# Nanobody design against a Paenibacillus M48 peptidase domain protein

The target was a peptidase M48 domain-containing protein from *Paenibacillus*.

Target sequence: MNRTIAKQIFGELVARTGSLVTVSIRGRFPGGRNVGGKYSMNDHCITMYLDEIKKQCLNIFGSLERYEEVLGIVFAHELGHSADIHLAALSDRYDMCEDELERKKIALLIEENAWHYAEEILTEADQSVLQTMIYVSLQSYREAIAQDIA

Starting nanobody, numbered sequentially: DVQLVESGGGLVQAGGSLRVSCAASGRTSSIFAMGWFRQAPGKEREFVAAIKWRTGRTYYADSVKGRFTISRDSAKNTVYLQMNSLKPEDTAVYYCAADNSIYFLLDPNMDGAEYWGQGTQVTVSS

Predicted complex (target, then binder):
């Protein structure tokens, strides 16, 4: 994995936003799921999993042609978590809630907040690529809620 | 970094009880959740139980609900797993795990946990 390009992309977004996050770059997500990045609230640290992001790019777009765009989009999403001033309170609400449907709604809201932030900072992003990533990311959350309402 | 050390494993007869502990040290203020996994010979490691550090919310695998209880002692940075009504099928190495990210909030299985202990053997004989 060529980490130099990823470091440049992430560093430019950190500088653009004035964020104080630290960034860790890894290959594979530990565990069996395809997770491109995660945000550690207590450490204020974003970890990016470049092999997983390549898999996402291939699965969604059919090639790695858009890989650098996808890197920036996934990182902007994690920056969104890092900038969400309501995240701790939403986490508490999620933990204290007994209603499974309400927990699913809170989980969706957390992800929507992060994507709203990503949309705001990625002013020059290809909207077709960005909106596709948002849709794919949120699809399972929205489907889980729709099933419970029906 | 966080270091996790399990203790309390051993041999117990079916129907018996055992309590395992996991002490966390180092950068413990970064811990968001802690939990237990287990791995029997020839099987994949499976989720057992987890606890959210700040709120105390607990999660259990269906196979242990009603028999196992996870708890914490915040002053000692220690998580416990009380295992009652033990069965031979519970025989495994039990691993402590800890994670510092909100990812665990949205998926309590902790399979992406950043920190892991070396494990403690629990053997249940018939």
């Amino acid at each position: 994995m060529n980490r130099t390009i990823a470091k440049q992309i992430f560093g430019e977004l950190v500088a653009r936003t004035g964020s104080l996050v630290t960034v860790s770059i890894r290959g594979r997500f530990p565990g069996g799921r395809n997770v491109g990045g995660k945000y550690s609230m207590n450490d204020h640290c974003i970890t990016m999993y470049l092999d997983e992001i390549k898999k996402q790019c291939l699965n969604i777009f059919g090639s790695l042609e858009r890989y650098e765009e996808v890197l920036g989009i996934v990182f902007a999403h994690e920056l969104g978590h890092s900038a969400d001033i309501h995240l701790a309170a939403l986490s508490d609400r999620y933990d204290m809630c007994e209603d499974e449907l309400e927990r699913k709604k809170i989980a969706l809201l957390i992800e929507e907040n992060a994507w709203h932030y990503a949309e705001e900072i990625l002013t020059e992003a290809d909207q077709s690529v960005l909106q596709t990533m948002i849709y794919v990311s949120l699809q399972s959350y929205r489907e889980a809620i729709a099933q419970d309402i029906a | 970094d966080v270091q996790l050390v399990e203790s309390g494993g051993g041999l117990v007869q079916a129907g018996g009880s055992l309590r395992v502990s996991c002490a966390a040290s180092g950068r413990t203020s970064s811990i968001f959740a802690m939990g237990w996994f287990r791995q029997a010979p020839g099987k994949e490691r499976e989720f057992v139980a987890a606890i959210k550090w700040r709120t105390g919310r607990t999660y259990y695998a269906d196979s242990v609900k009603g028999r196992f209880t996870i708890s914490r002692d915040s002053a000692k940075n220690t998580v416990y797993l009380q295992m009652n009504s033990l069965k031979p099928e519970d025989t495994a190495v039990y691993y402590c795990a800890a994670d510092n990210s909100i990812y665990f909030l949205l998926d309590p299985n902790m399979d992406g946990a950043e920190y892991w202990g070396q494990g403690t053997q629990v053997t249940v004989s018939s």

Every structure and effect on binding described here was computed rather than measured, and reflects a structure prediction model's assessment of the interface.

## 1. Arginine in place of Ser30

The first variant put arginine in place of the nanobody's Ser30, a CDR1 residue whose backbone hydrogen-bonded to target Asn42. It ranked worse than the starting sequence, which remained the parent. The model could not place the variant reliably, leaving no contacts to explain the result.

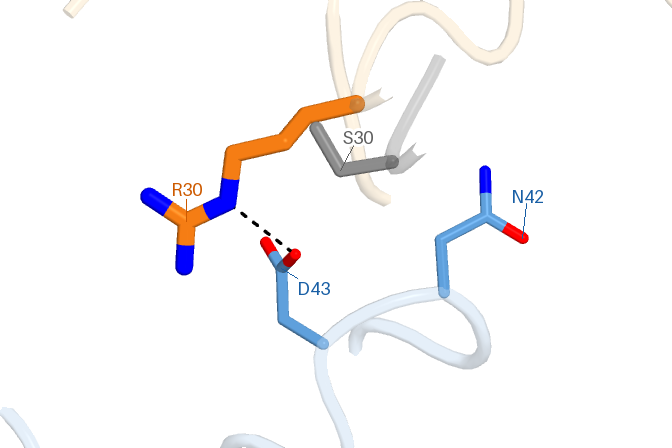
Arginine (orange) in place of nanobody Ser30 (gray), with target Asn42 and Asp43 in blue. The close-ups each come from a single predicted structure, whose polar contacts are dashed; the description keeps to bonds found in a majority of the models.

## 2. Isoleucine in place of Arg54

Arg54 in CDR2 formed a salt bridge with target Asp92. With isoleucine in its place, the nanobody was predicted to bind far more weakly, and the mutation was dropped. The modelled arrangement was uncertain, but isoleucine cannot pair with a carboxylate, so loss of the bridge was a plausible cause.

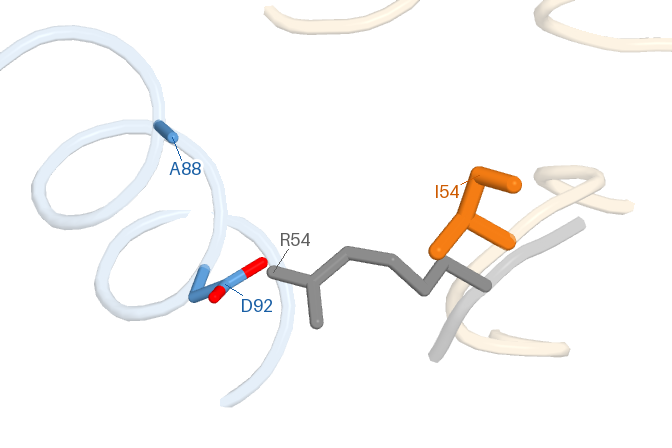
Isoleucine in place of Arg54, with target Ala88 and Asp92.

## 3. Isoleucine in place of Phe32

Isoleucine replaced Phe32, a CDR1 residue resting against target Met41. The variant ranked about level with the parent sequence and was not kept. Isoleucine still reached Met41, suggesting that a smaller hydrophobic side chain could serve here.

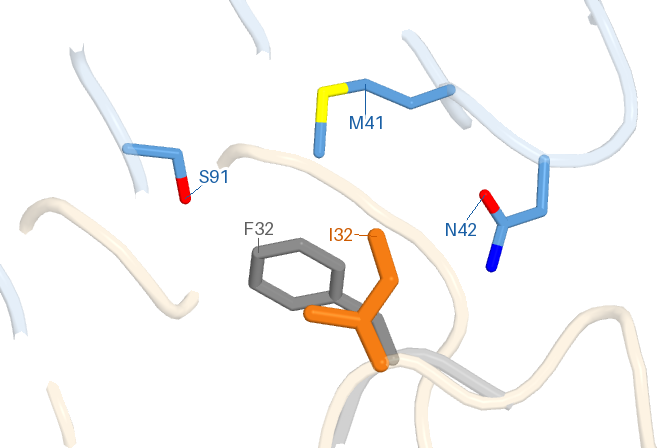
Isoleucine in place of Phe32, with target Met41, Asn42 and Ser91.

## 4. Aspartate in place of Asn109

Asn109 in CDR3, which had no consistent target contact, became aspartate. The predicted effect was positive, and the variant became the parent sequence. Asp109 only grazed target Arg33, but nanobody Asp111 gained hydrogen bonds to the backbone of target Gly32 and Arg33. The added negative charge may have helped settle CDR3 against this basic loop.

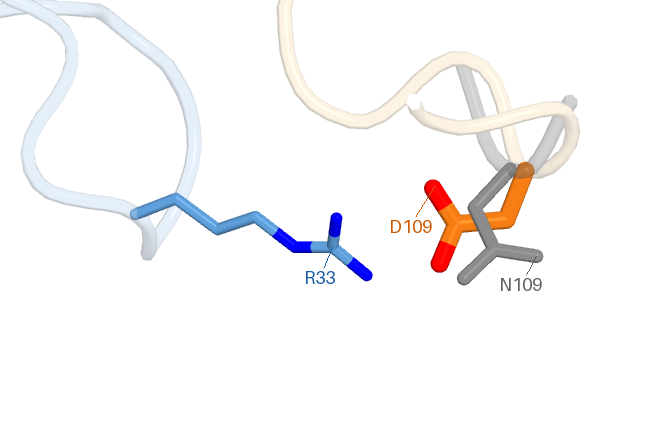
Aspartate in place of Asn109, with target Arg33.

## 5. Lysine in place of Arg54

Lysine replaced nanobody Arg54, which lay against target Asp92 and formed a salt bridge with it. Predicted binding was essentially unchanged, and arginine stayed. Lysine preserved both interactions. Taken with the isoleucine variant, this suggested that positive charge mattered more than arginine's particular shape.

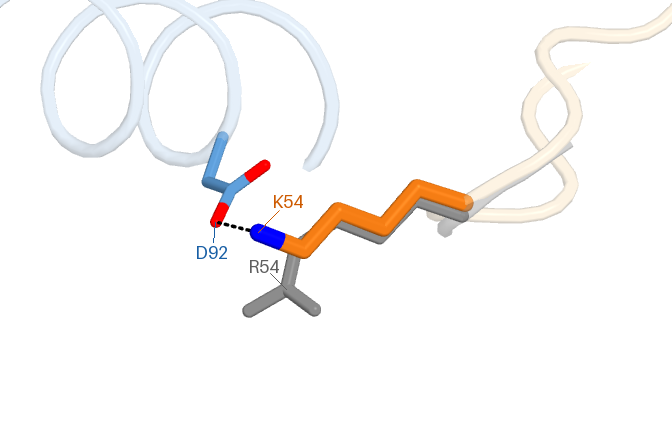
Lysine in place of Arg54, with target Asp92.

## 6. Serine in place of Asn100

Asn100 in CDR3 sat against target Ser40 and hydrogen-bonded to both Ser40 and Asp43. Serine in its place ranked about the same and was not adopted. It kept a bond to Ser40, while nanobody Tyr59 gained one to target Arg103. The Asp43 bond appeared dispensable, or its loss was offset.

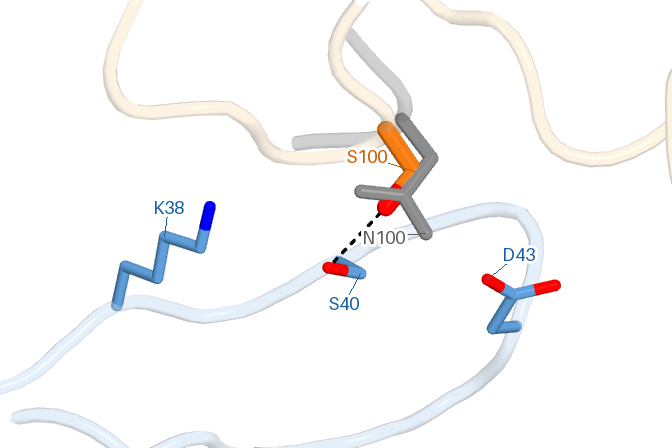
Serine in place of Asn100, with target Lys38, Ser40 and Asp43.

## 7. Arginine in place of Ser30

Arginine again replaced nanobody Ser30, whose backbone still bonded to target Asn42 in the Asp109 parent sequence. The variant was expected to be a weaker binder and was discarded. Arg30 kept that bond, leaned on target Asn42 and Asp43, and formed a salt bridge with Asp43. However, nanobody Glu114 lost its bridge to target Arg26, which may have outweighed the local gains.

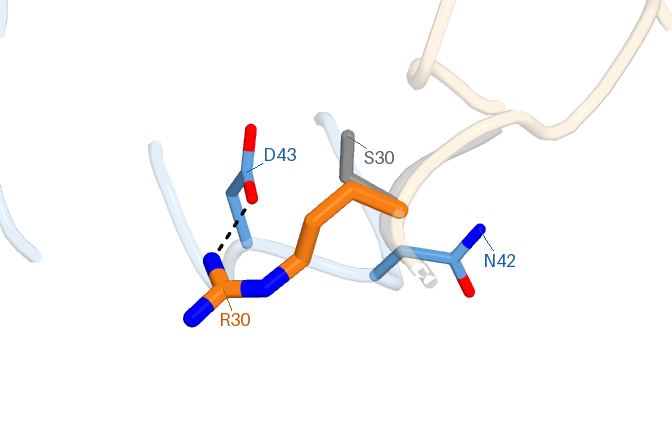
Arginine in place of Ser30, with target Asn42 and Asp43.

## 8. Serine in place of Arg57

Arg57 in CDR2 touched target Asp95, hydrogen-bonded to the backbone of target Cys97 and paired with target Glu98, despite the like charge of target Arg103 nearby. Serine here was predicted to destabilize the complex, so arginine was retained. Ser57 touched Asp95 and bonded to its backbone, but was probably too short to make up for the links to Cys97 and Glu98.

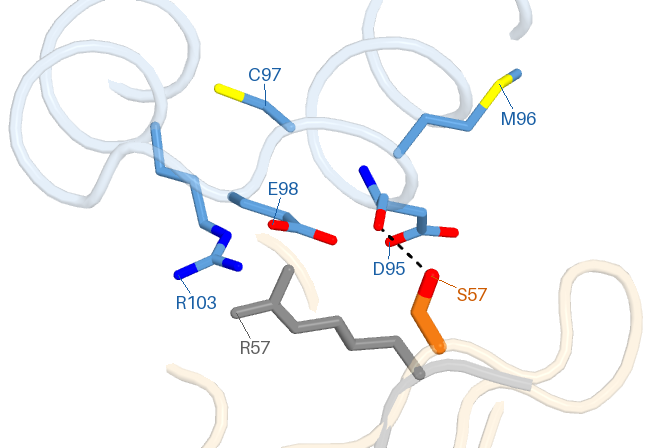
Serine in place of Arg57, with target Asp95, Met96, Cys97, Glu98 and Arg103.

## 9. Tryptophan in place of Tyr59

Tyr59 in CDR2 only brushed target Tyr94, Asp95 and Arg103. Tryptophan in its place had a neutral predicted effect and was not carried forward. The larger ring found no stable contact. Elsewhere, new packing by nanobody Arg57 and Leu106 may have balanced lost hydrogen bonds to the target backbone.

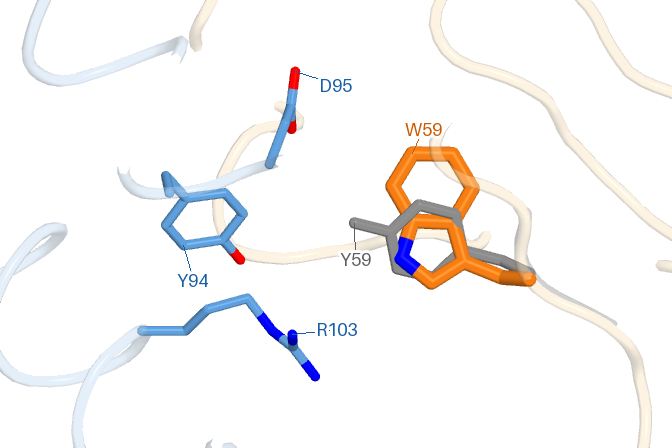
Tryptophan in place of Tyr59, with target Tyr94, Asp95 and Arg103.

## 10. Alanine in place of Thr55

Alanine replaced Thr55, a CDR2 residue that nestled against target Asp95 and hydrogen-bonded to it. This variant ranked worse and was set aside. Alanine still touched Asp95 but had no hydroxyl to offer it, which likely accounted for the decline.

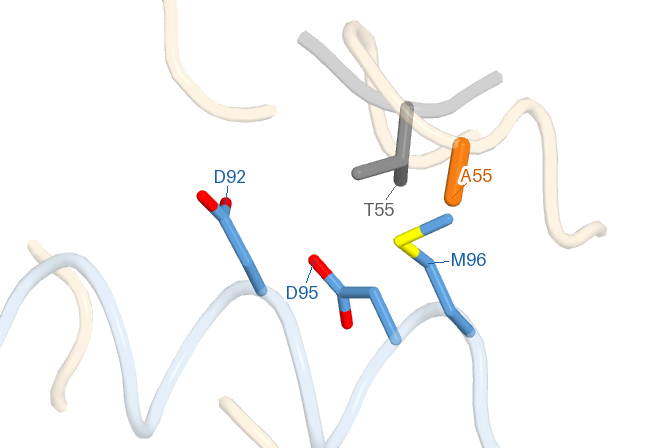
Alanine in place of Thr55, with target Asp92, Asp95 and Met96.

## 11. Tyrosine in place of Thr55

The same threonine, bonded to target Asp95, was next changed to tyrosine. Much weaker binding was predicted, and the parent sequence stood. The ring lay against target Asp92 and Met96 instead, and nanobody Ile31 and Asp111 lost hydrogen bonds. Tyrosine probably held its hydroxyl too far out for Asp95, and its bulk may have shifted the wider interface.

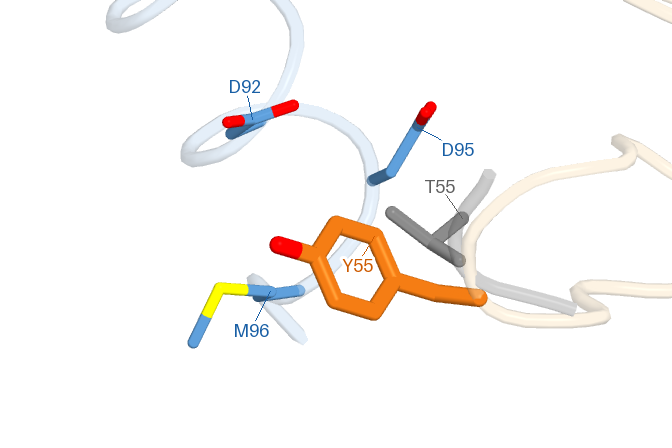
Tyrosine in place of Thr55, with target Asp92, Asp95 and Met96.

## 12. Arginine in place of Tyr103

Arginine replaced Tyr103, whose ring in CDR3 contacted target Phe29 and Val35. Predicted to bind more tightly, this variant became the parent sequence. The arginine lay along target Val35 and Lys38, close to the like charge of target Arg33. Nanobody Asn100 gained a hydrogen bond to Lys38, while nanobody Ser30 lost its bond to target Asn42. Charge alone would have argued against this mutation, so a better fit along Lys38 was a tentative explanation.

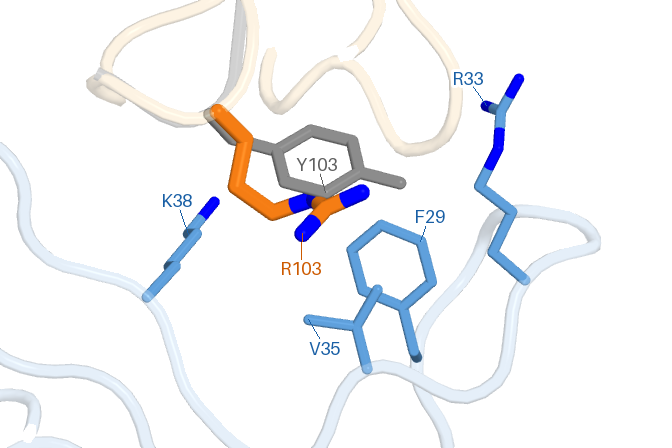
Arginine in place of Tyr103, with target Phe29, Arg33, Val35 and Lys38.

## 13. Tryptophan in place of Tyr59

In the updated parent sequence, tryptophan again replaced Tyr59, which lightly touched target Tyr94 and Asp95. The predicted effect was strongly negative, and tyrosine stayed. Trp59 again had no lasting contact, and nanobody Arg57 lost its bonds to the backbone of target Asp95 and Cys97. Disturbing that neighbour may have contributed, although the contacts did not fully explain why the mutation had been tolerated earlier.

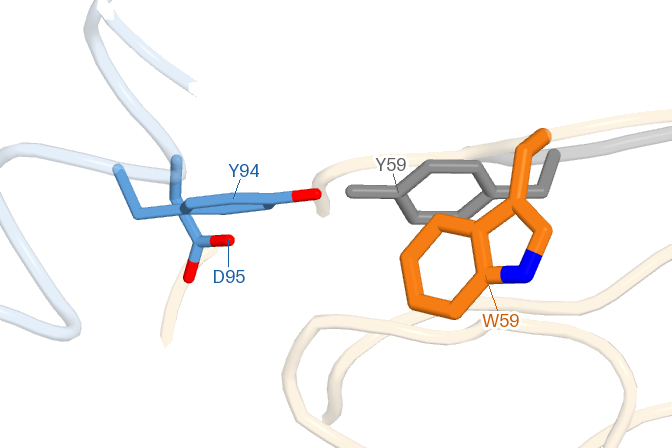
Tryptophan in place of Tyr59, with target Tyr94 and Asp95.

## 14. Arginine in place of Leu106

Leu106 in CDR3 rested against target Ala107, Glu111 and Tyr141. Arginine in its place was predicted to stabilize the complex and joined the parent sequence. It stayed against Tyr141 and hydrogen-bonded to target Ser140 and Tyr141. A long side chain with a polar tip apparently used bonding partners that leucine could not.

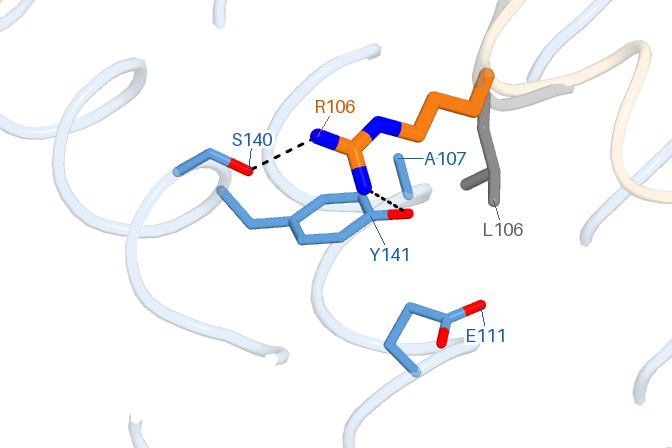
Arginine in place of Leu106, with target Ala107, Glu111, Ser140 and Tyr141.

## 15. Phenylalanine in place of Arg103

Phenylalanine replaced the nanobody's Arg103, which ran along target Val35 and Lys38. The variant was expected to be a much weaker binder and was dropped. Like the original tyrosine, the ring contacted target Phe29 and Val35 but not Lys38. Despite some polar gains elsewhere, nanobody Arg57 and Tyr59 lost contacts with the target's own Arg103. Both aromatic residues thus suggested that reaching Lys38 was more useful than reaching Phe29.

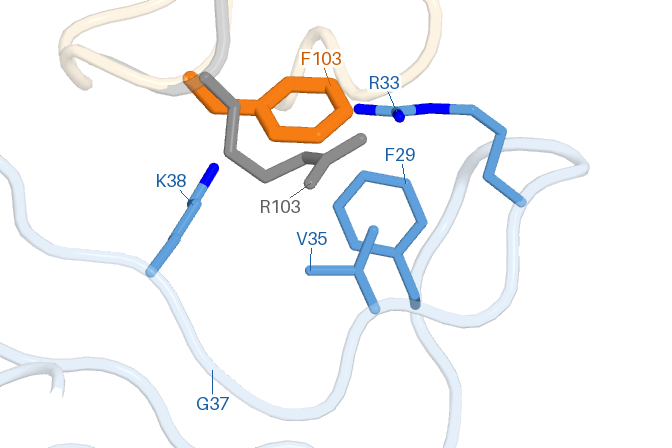
Phenylalanine in place of nanobody Arg103, with target Phe29, Arg33, Val35, Gly37 and Lys38.

## 16. Tyrosine in place of Phe32

Tyrosine added a hydroxyl to nanobody Phe32, the ring beside target Met41. This variant ranked far worse and was not kept. Tyr32 held the Met41 contact and hydrogen-bonded to target Ser91, but nanobody Ile102 lost its packing against target Tyr39. The hydroxyl may have crowded CDR3 or been costly to bury.

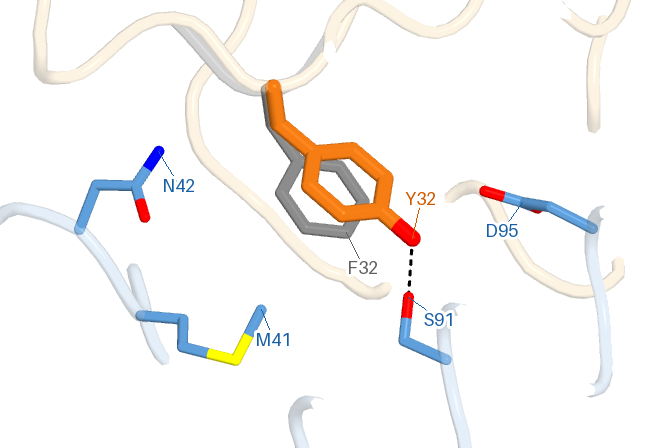
Tyrosine in place of Phe32, with target Met41, Asn42, Ser91 and Asp95.

## The resulting design and the target's preferences

The best design was variant 14, with aspartate in place of Asn109 and arginine in place of both Tyr103 and Leu106. It ranked far better than the starting nanobody, and its interface was predicted with confidence.

Final sequence: DVQLVESGGGLVQAGGSLRVSCAASGRTSSIFAMGWFRQAPGKEREFVAAIKWRTGRTYYADSVKGRFTISRDSAKNTVYLQMNSLKPEDTAVYYCAADNSIRFLRDPDMDGAEYWGQGTQVTVSS

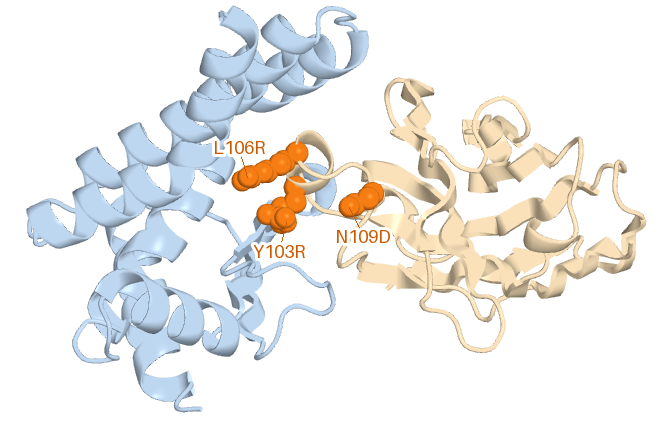
The final complex, with the target in pale blue, the nanobody in pale orange and the mutated side chains as orange spheres.

In CDR2, the predictions favored a positive side chain at 54 for target Asp92, threonine's compact hydroxyl at 55 for target Asp95, and arginine's reach at 57. Nanobody Lys52 also paired with Asp95 but was never varied. In CDR1, a nonpolar residue at 32 suited target Met41.

In CDR3, they favored arginine at 103 along target Val35 and Lys38, arginine at 106 for target Ser140 and Tyr141, and aspartate at 109, which ultimately joined nanobody Asp107 and Asp111 in salt bridges to target Arg33. The untested nanobody residues Ile102 and Leu105 supplied hydrophobic packing.

The predictions argued against arginine at nanobody position 30, tyrosine at 32, isoleucine at 54, alanine or tyrosine at 55, serine at 57 and aromatic rings at 103. Tryptophan at 59 was neutral at best.